Editing a nanobody against a Chloroflexota glutamyl-tRNA amidotransferase

The target, possibly a single domain of this enzyme from an unclassified Chloroflexota bacterium, is: MRAHEELRRDTLRFVLAAIRNEEKARLGAAVDKLNAEGKDEPARQAWLAEHRPGELDDAAVQEVLTKQAKMRRDSIEAFRKAERTALVQKEERELAVISGYLPEQLDEAKVREIAARVIRETGAKGPQDTKVVMPRVIAETKGRADGKIVSGVVSALLREQTS

The starting binder, a 123-residue nanobody, is: QVQLVESGGGLVQAGGSLRLSCAASESISSFIAMGWFRQAPGPEREFVATIFWVGDITYYRNSVKGRFTISRDNAKNTVYLQMNNMKPEDTAVYYCAASNSFRFRSPSNVNYWGQGTQVTVSS

Predicted structure:
């Protein structure tokens, strides 16, 4: 197995382990909730037979991948400040592998396009309509944009409507 | 361009064993996972088993755990499903699947399908 294939394989093993750990955590939380509700063992087994948390859905997998990517970005920043060039390069290669399985992140221009469309669709006239506009823009950008950027863009565009 | 070719289907008596093979037209390291789905009379293909291309992590449908084993031969670009202690309810068309998704239980996340092979379990 070639060196770059080994790095890809090892990175993907780490990602898969992170996904499995999240699945286990969700099962543990479900069991903890049943115990807190005072369920006896037969009631717990009956509930788990029917409702056992299983494989993560696509959104949950994306959240795990996003967290794994952020960890590498934070490490890159720290290693650059410490002038640890070889560690920076390793983290960058791992980040590239993980990023290939994430949707492209929205820059401010893309967020503006989405927000402008939602404003048109809702008929929003200004900042008084934030409660109608903001939840929809947040839902359409979830997982792909910084919440501060989304909030700023929506507010700016709604102010522009009153001009 | 990716082709998946199943073999090994057929008729088997209840309690018997059968081994399915799926040869991929390219390296199985090109996918996150390969696996098997099946379709009995009814509307949907159901998940049976999945294996990651690194070979250490497998998932099984609960009704087949302990009876079916998925495995890989990376050199032959082939995935196998060993089916033991077969039951009439295992009768179905079995489909090989390959995916670039970390989520392996949903047919909607499958990128490539084989043509399917009939497995029939007689009582």
């Amino acid at each position: 197995m070639r060196a770059h294939e080994e790095l890809r394989r090892d990175t993907l093993r780490f990602v898969l382990a992170a996904i499995r750990n999240e699945e286990k955590a969700r099962l543990g939380a479900a069991v903890d909730k049943l115990n807190a509700e005072g369920k006896d063992e037969p009631a717990r087994q009956a509930w788990l037979a029917e409702h056992r948390p299983g494989e993560l859905d696509d959104a949950a997998v994306q959240e795990v991948l996003t967290k794994q990517a952020k960890m590498r970005r934070d490490s890159i920043e720290a290693f650059r400040k410490a002038e640890r060039t070889a560690l920076v390069q390793k983290e960058e290669r791992e980040l590239a592998v993980i990023s290939g399985y994430l949707p492209e992140q929205l820059d401010e221009a893309k967020v503006r396009e989405i927000a402008a469309r939602v404003i048109r669709e809702t008929g929003a006239k200004g900042p008084q309509d934030t409660k109608v506009v903001m939840p929809r823009v947040i839902a359409e950008t979830k997982g792909r944009a910084d919440g501060k950027i989304v909030s700023g863009v929506v507010s700016a565009l709604l102010r522009e409507q009153t001009s | 361009q990716v082709q998946l070719v199943e073999s090994g289907g057929g008729l088997v008596q209840a309690g018997g064993s059968l081994r399915l093979s799926c040869a991929a037209s390219e390296s199985i390291s090109s996918f996150i996972a390969m696996g098997w789905f099946r379709q009995a009379p009814g509307p949907e293909r159901e998940f049976v088993a999945t294996i990651f291309w690194v070979g250490d992590i497998t998932y099984y449908r609960n009704s087949v755990k302990g009876r079916f084993t998925i495995s890989r031969d990376n050199a032959k670009n082939t995935v196998y499903l060993q089916m033991n202690n077969m039951k009439p309810e295992d009768t179905a068309v079995y489909y090989c699947a390959a995916s670039n998704s970390f989520r392996f239980r949903s047919p909607s996340n499958v990128n490539y399908w084989g043509q399917g092979t009939q497995v029939t379990v007689s009582s």

The site is mostly helical. The target offers nonpolar side chains at L12, V15, L16, I19, V61 and L65, along with Y101, flanked by basic R8, R9, R13 and R20, acidic E23 and D58, and loop residues L56 and D57. Numbering runs sequentially along each chain, with no antibody scheme. Every structure and every effect on binding here is computed, not measured. Each candidate is built on the incumbent, the best design so far, and compared with it.

We begin with F52Y, adding a hydroxyl to a CDR2 ring. The starting binder cannot be placed reliably, so its residues have no assignable contacts. What F52Y produces is essentially unaltered predicted binding. Y52 is modelled against target L16, but that brings no clear advantage, and the start remains the incumbent.

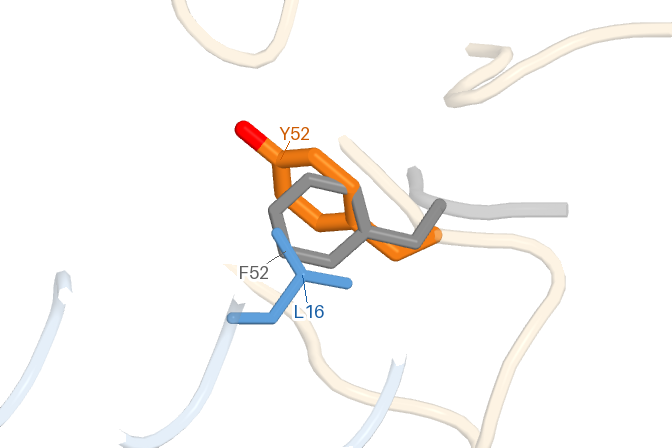
F52Y beside target L16, with the old side chain in gray, the new one in orange and the target in blue. Dashes in these pictures mark polar contacts in a single prediction; the text follows the consensus of the predictions, so the two can differ.

S106L replaces a small polar CDR3 residue with a hydrophobic one. Put simply, it is predicted to make the binder stick much as before. The placement stays uncertain, and the edit is not kept.

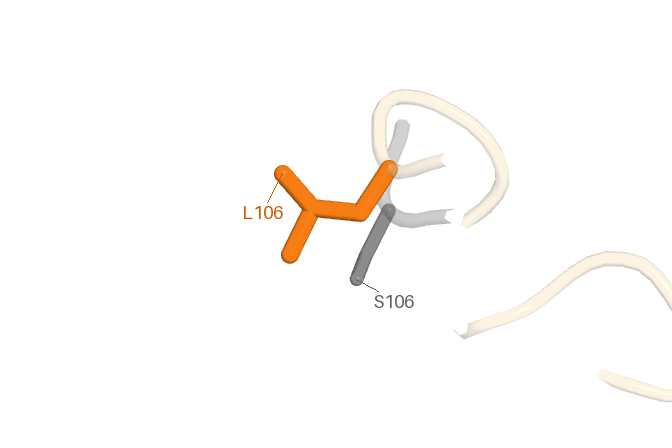
S106L, with no target residue near enough to draw.

Y59A/F102E/R105I/N109G trims a CDR2 tyrosine and reworks CDR3, trading a ring for an acid. After these edits, the model expects looser binding. Losing aromatic surface might matter, but there is no trustworthy complex to check that against.

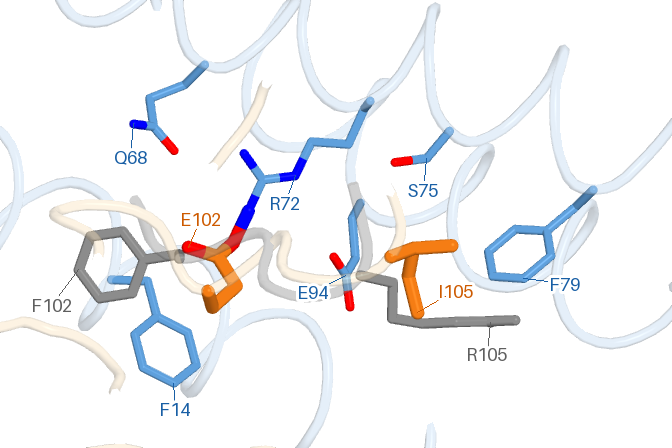
F102E and R105I, with the old binder laid onto the new pose, near target F14, Q68, R72 and F79.

F52L/W53I/Y59F turns two CDR2 aromatics aliphatic and removes a hydroxyl from another. The model's verdict is impaired binding. The binder again finds no settled position, leaving the cause open.

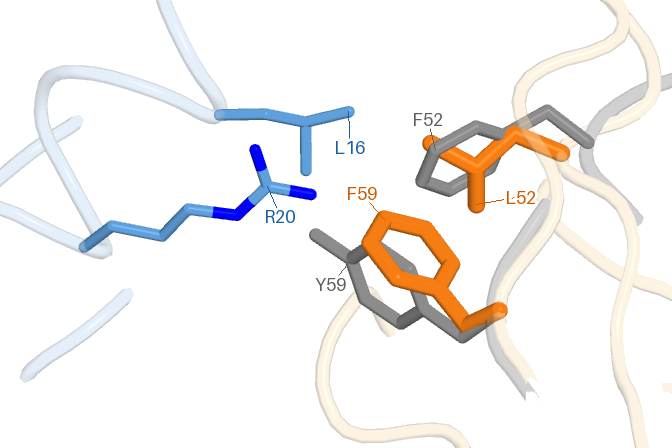
Y59F and F52L, with the old binder laid onto the new pose, near target L16 and R20.

I32V/I57E/F102T shortens a CDR1 side chain and makes hydrophobic positions in CDR2 and CDR3 polar. The predicted result is weaker binding, with no dependable contacts to explain it.

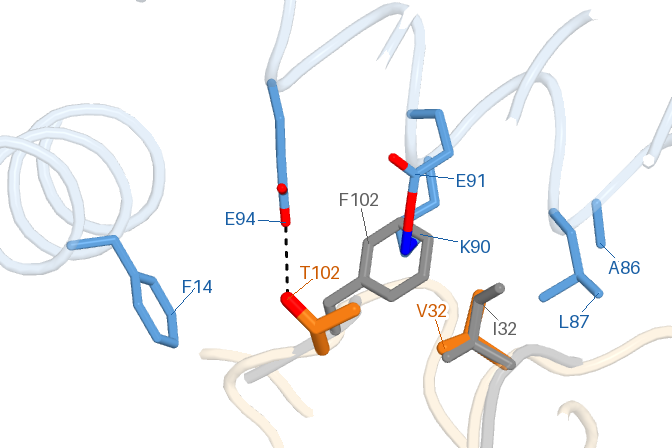
F102T and I32V, with the old binder laid onto the new pose, near target F14, L87, K90 and E94.

I32D/F102Y/R105G/N109I puts an acid in CDR1 and, in CDR3, adds a hydroxyl, removes a charge and introduces an isoleucine. This binder is expected to stick less tightly. Its position is also unresolved, so no single edit can be blamed.

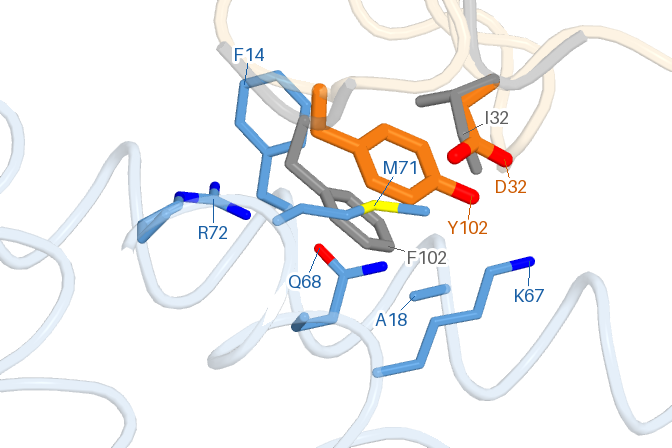
F102Y and I32D, with the old binder laid onto the new pose, near target F14, A18, M71 and R72.

S29D/W53D/I57W/F102W brings in two acids and two bulky indoles. Afterwards, the binder likely binds more loosely in the model. No convincing complex emerges to show why, and the start is still the incumbent.

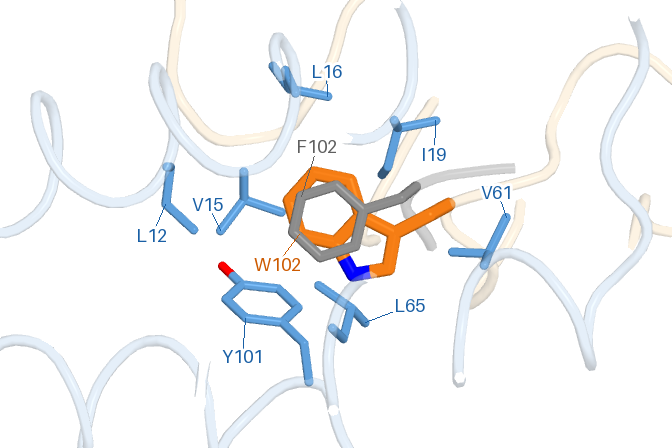
F102W among target L12, V15, L16, I19, V61, L65 and Y101.

F104Y adds a hydroxyl to a CDR3 ring. The model reports improved binding, and this becomes the incumbent. The binder now has a defined position, with Y104 hydrogen-bonding to target E23. Phenylalanine cannot donate to a carboxylate this way, so the hydroxyl plausibly helps settle the loop on the site.

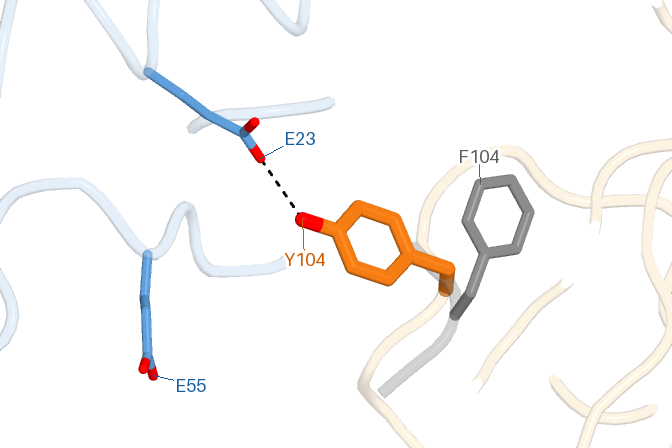
F104Y with target E23 and E55.

Next is W53S/R103A/Y104F/N111D. In the incumbent, W53 lies against target R9 and L12, R103 against target D58 and V61, and Y104 bonds to E23, while N111 has no consistent partner. What these edits produce is weaker predicted binding. The defined placement is lost, probably because two contacting side chains are cut back just as the hydroxyl goes.

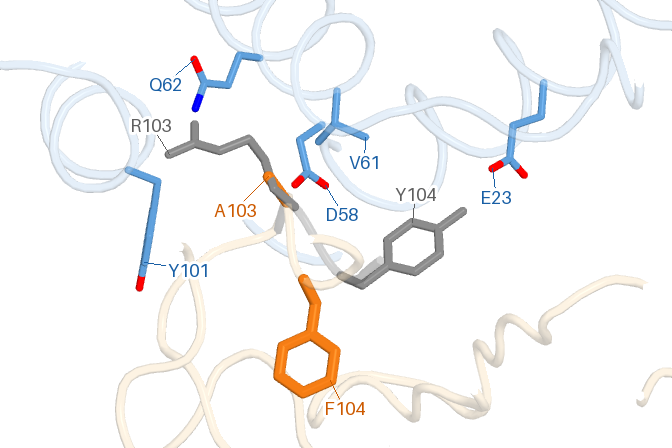
R103A and Y104F near target E23, D58, V61 and Y101.

I32L/G55A/R103L/S108G edits all three CDRs. I32 rests on target L12 and Y101, G55 grazes target R13, R103 lies on D58 and V61, and S108 brushes D58. Put simply, the binder is predicted to stick far more tightly, and all four edits pass into the new incumbent.

L32 keeps Y101, A55 still grazes R13, L103 keeps D58 and V61, and G108 has no steady partner. Binder Y59 gains a hydrogen bond to E23, and binder N62 meets target R52. Meanwhile W53 loses L12, and the Y104–E23 and N109–D58 hydrogen bonds disappear, so neither is indispensable. Leucine may suit the nonpolar V61 better than arginine does, but the credit belongs to the set.

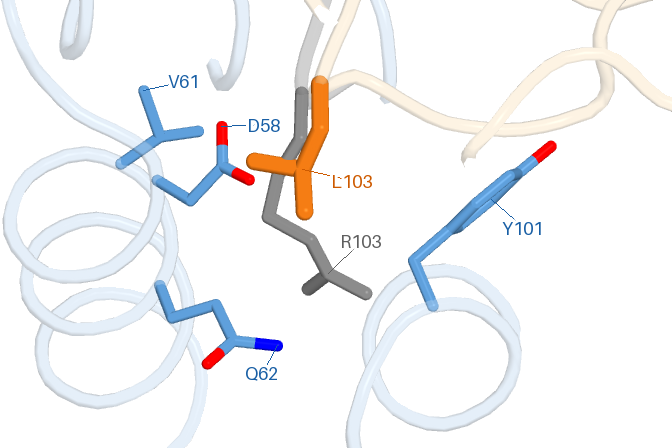
R103L near target D58, V61, Q62 and Y101.

In F52L/W53L/R105K/S106R, the outgoing F52 touches target L16, W53 touches target R9, R105 forms a salt bridge with target E55, and S106 brushes target D58. After these edits, the model expects much looser binding. L52 retains L16, R106 forms a salt bridge with D58, and V54 gains a backbone hydrogen bond to R13. However, L53 and K105 hold nothing steadily, and the V54–R13 and I57–L16 packing goes, along with the Y59–E23 bond. The new polar contacts apparently cannot pay for those losses.

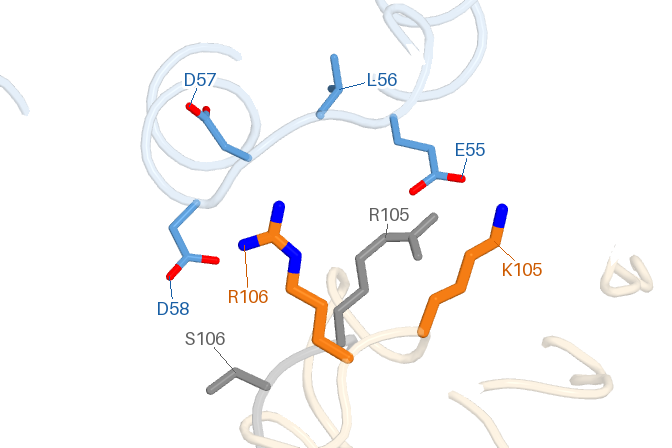
R105K and S106R beside target E55, L56, D57 and D58.

F52V/I57E/F102I/N109K acts on the hydrophobic center. F52 touches target L16, I57 touches L16 and R20, F102 sits among L12, V15, L16, I19, L65 and Y101, and N109 skims D58. The model returns severely impaired binding. V52 keeps L16, but E57 only grazes R13 and L16, I102 loses L12 and V15, and K109 still just skims D58.

Elsewhere, V54 leaves L16, Y59 leaves E23, and binder R61 approaches the like-charged target R52. A new R105–E23 salt bridge and S106–D58 hydrogen bond do not compensate. I suspect the cost is thinner nonpolar packing, with a carboxylate placed beside L16.

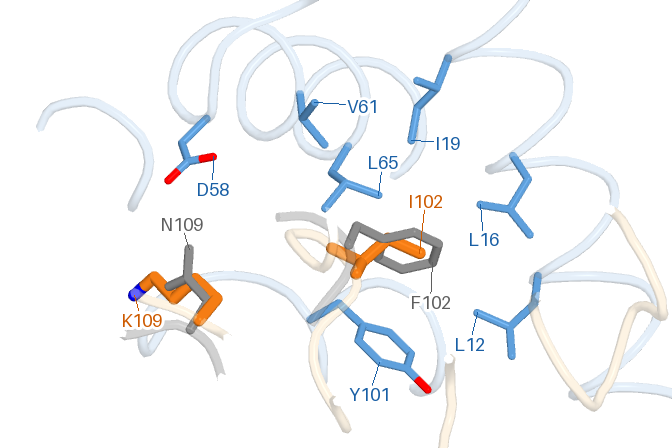
F102I and N109K with target L12, L16, I19, D58, L65 and Y101.

With F52Y/V54L/Y104F/R105L, the residues replaced are F52 on target L16, V54 on L12, R13 and L16, Y104 at the edge of E23, and R105 paired with E55. The predicted result is far weaker binding. No reliable placement survives. F52Y alone was neutral in the starting binder, so crowding at 54 or the loss of polar groups in CDR3 seems likelier, though neither is isolated.

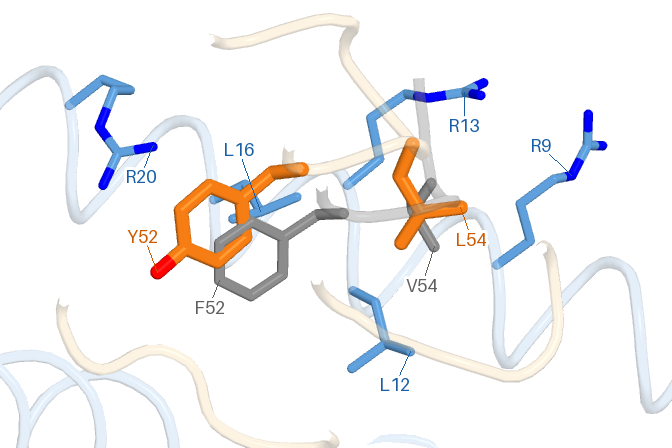
V54L and F52Y near target R9, L12, R13, L16 and R20.

A33S/W53I/S106R changes A33, which has no steady target contact, W53, which rests on target R9, and S106, which brushes target D58. The binder is expected to stick more tightly, and this becomes the incumbent. S33 and I53 make no consistent contact, R106 lies against target D57, and the whole binder shifts.

V54 gives up R13 and L16 and gains R8, A55 makes a backbone hydrogen bond to R13, and I57 trades R20 for R13. Removing the indole may let CDR2 reseat, while arginine suits the acidic loop. Still, W53I and S106R each appeared in a losing set earlier, so their value may depend on their company.

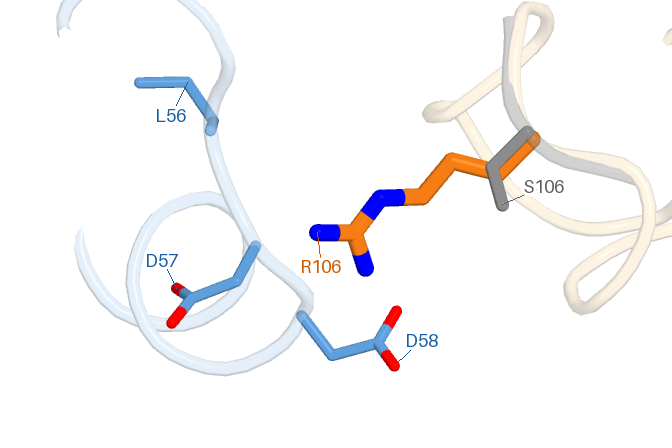
S106R, with the old binder laid onto the new pose, beside target L56, D57 and D58.

F52G/D56G/F102Y alters F52 on target L16, D56 at the fringe of target R13, and F102 among V15, L16, I19, V61, L65 and Y101. After these edits, the binder is predicted to bind far more loosely, and the incumbent stays. The complex can no longer be placed with confidence. The glycines may remove packing and loosen CDR2, and a hydroxyl may fit poorly in the largely nonpolar pocket.

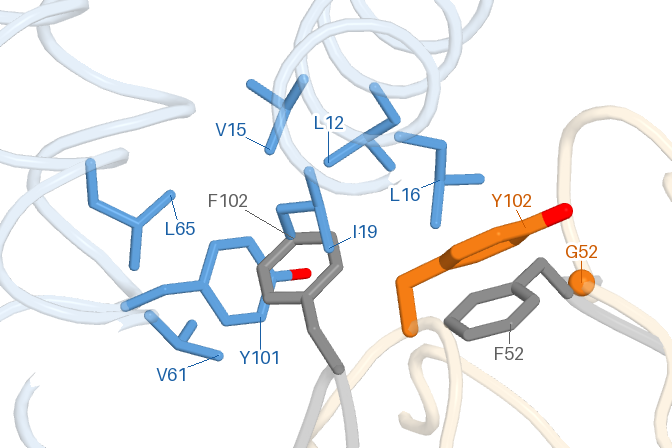
F102Y and F52G, with the variant laid onto the earlier pose, near target L12, V15, L16, I19, V61, L65 and Y101.

The best design overall carries I32L/A33S/W53I/G55A/R103L/F104Y/S106R/S108G. It has a confidently modelled interface and far better predicted binding than the start: QVQLVESGGGLVQAGGSLRLSCAASESISSFLSMGWFRQAPGPEREFVATIFIVADITYYRNSVKGRFTISRDNAKNTVYLQMNNMKPEDTAVYYCAASNSFLYRRPGNVNYWGQGTQVTVSS

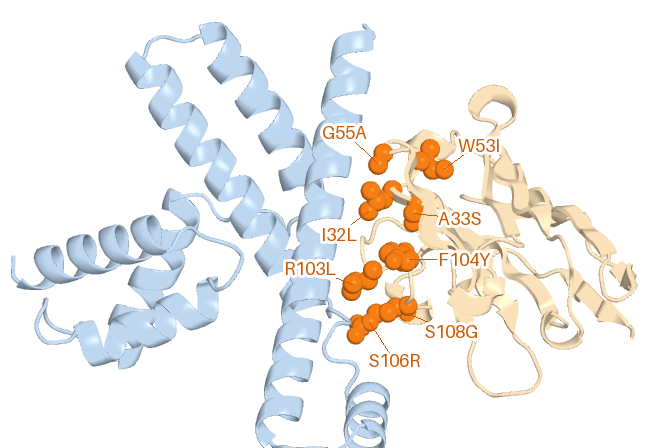
The final complex, with the target in pale blue, the binder in pale orange and the side chains that differ from the start as orange spheres.

For this target, the predictions favor a hydrophobic center. Binder F102 fills the pocket of target V15, L16, I19, V61, L65 and Y101. Around it, binder F52 and I57 cover L16, L32 meets L12 and Y101, V54 lies along R8, R9 and L12, and L103 spans L56, D57, D58 and V61. That suggests phenylalanine at 102, an aromatic at 52 and aliphatic side chains at the others.

At the rim, they favor a small residue at binder 55, whose backbone bonds to target R13, with R106 against target D57 and N109 hydrogen-bonding to target D58. Tyrosine at 104 is the only individually demonstrated gain, although its bond to E23 does not persist. They disfavor shrinking 52, putting an acid at 57, replacing F102 or R105, and trading nonpolar packing for salt bridges, with the caution that all of these were tested only in combination.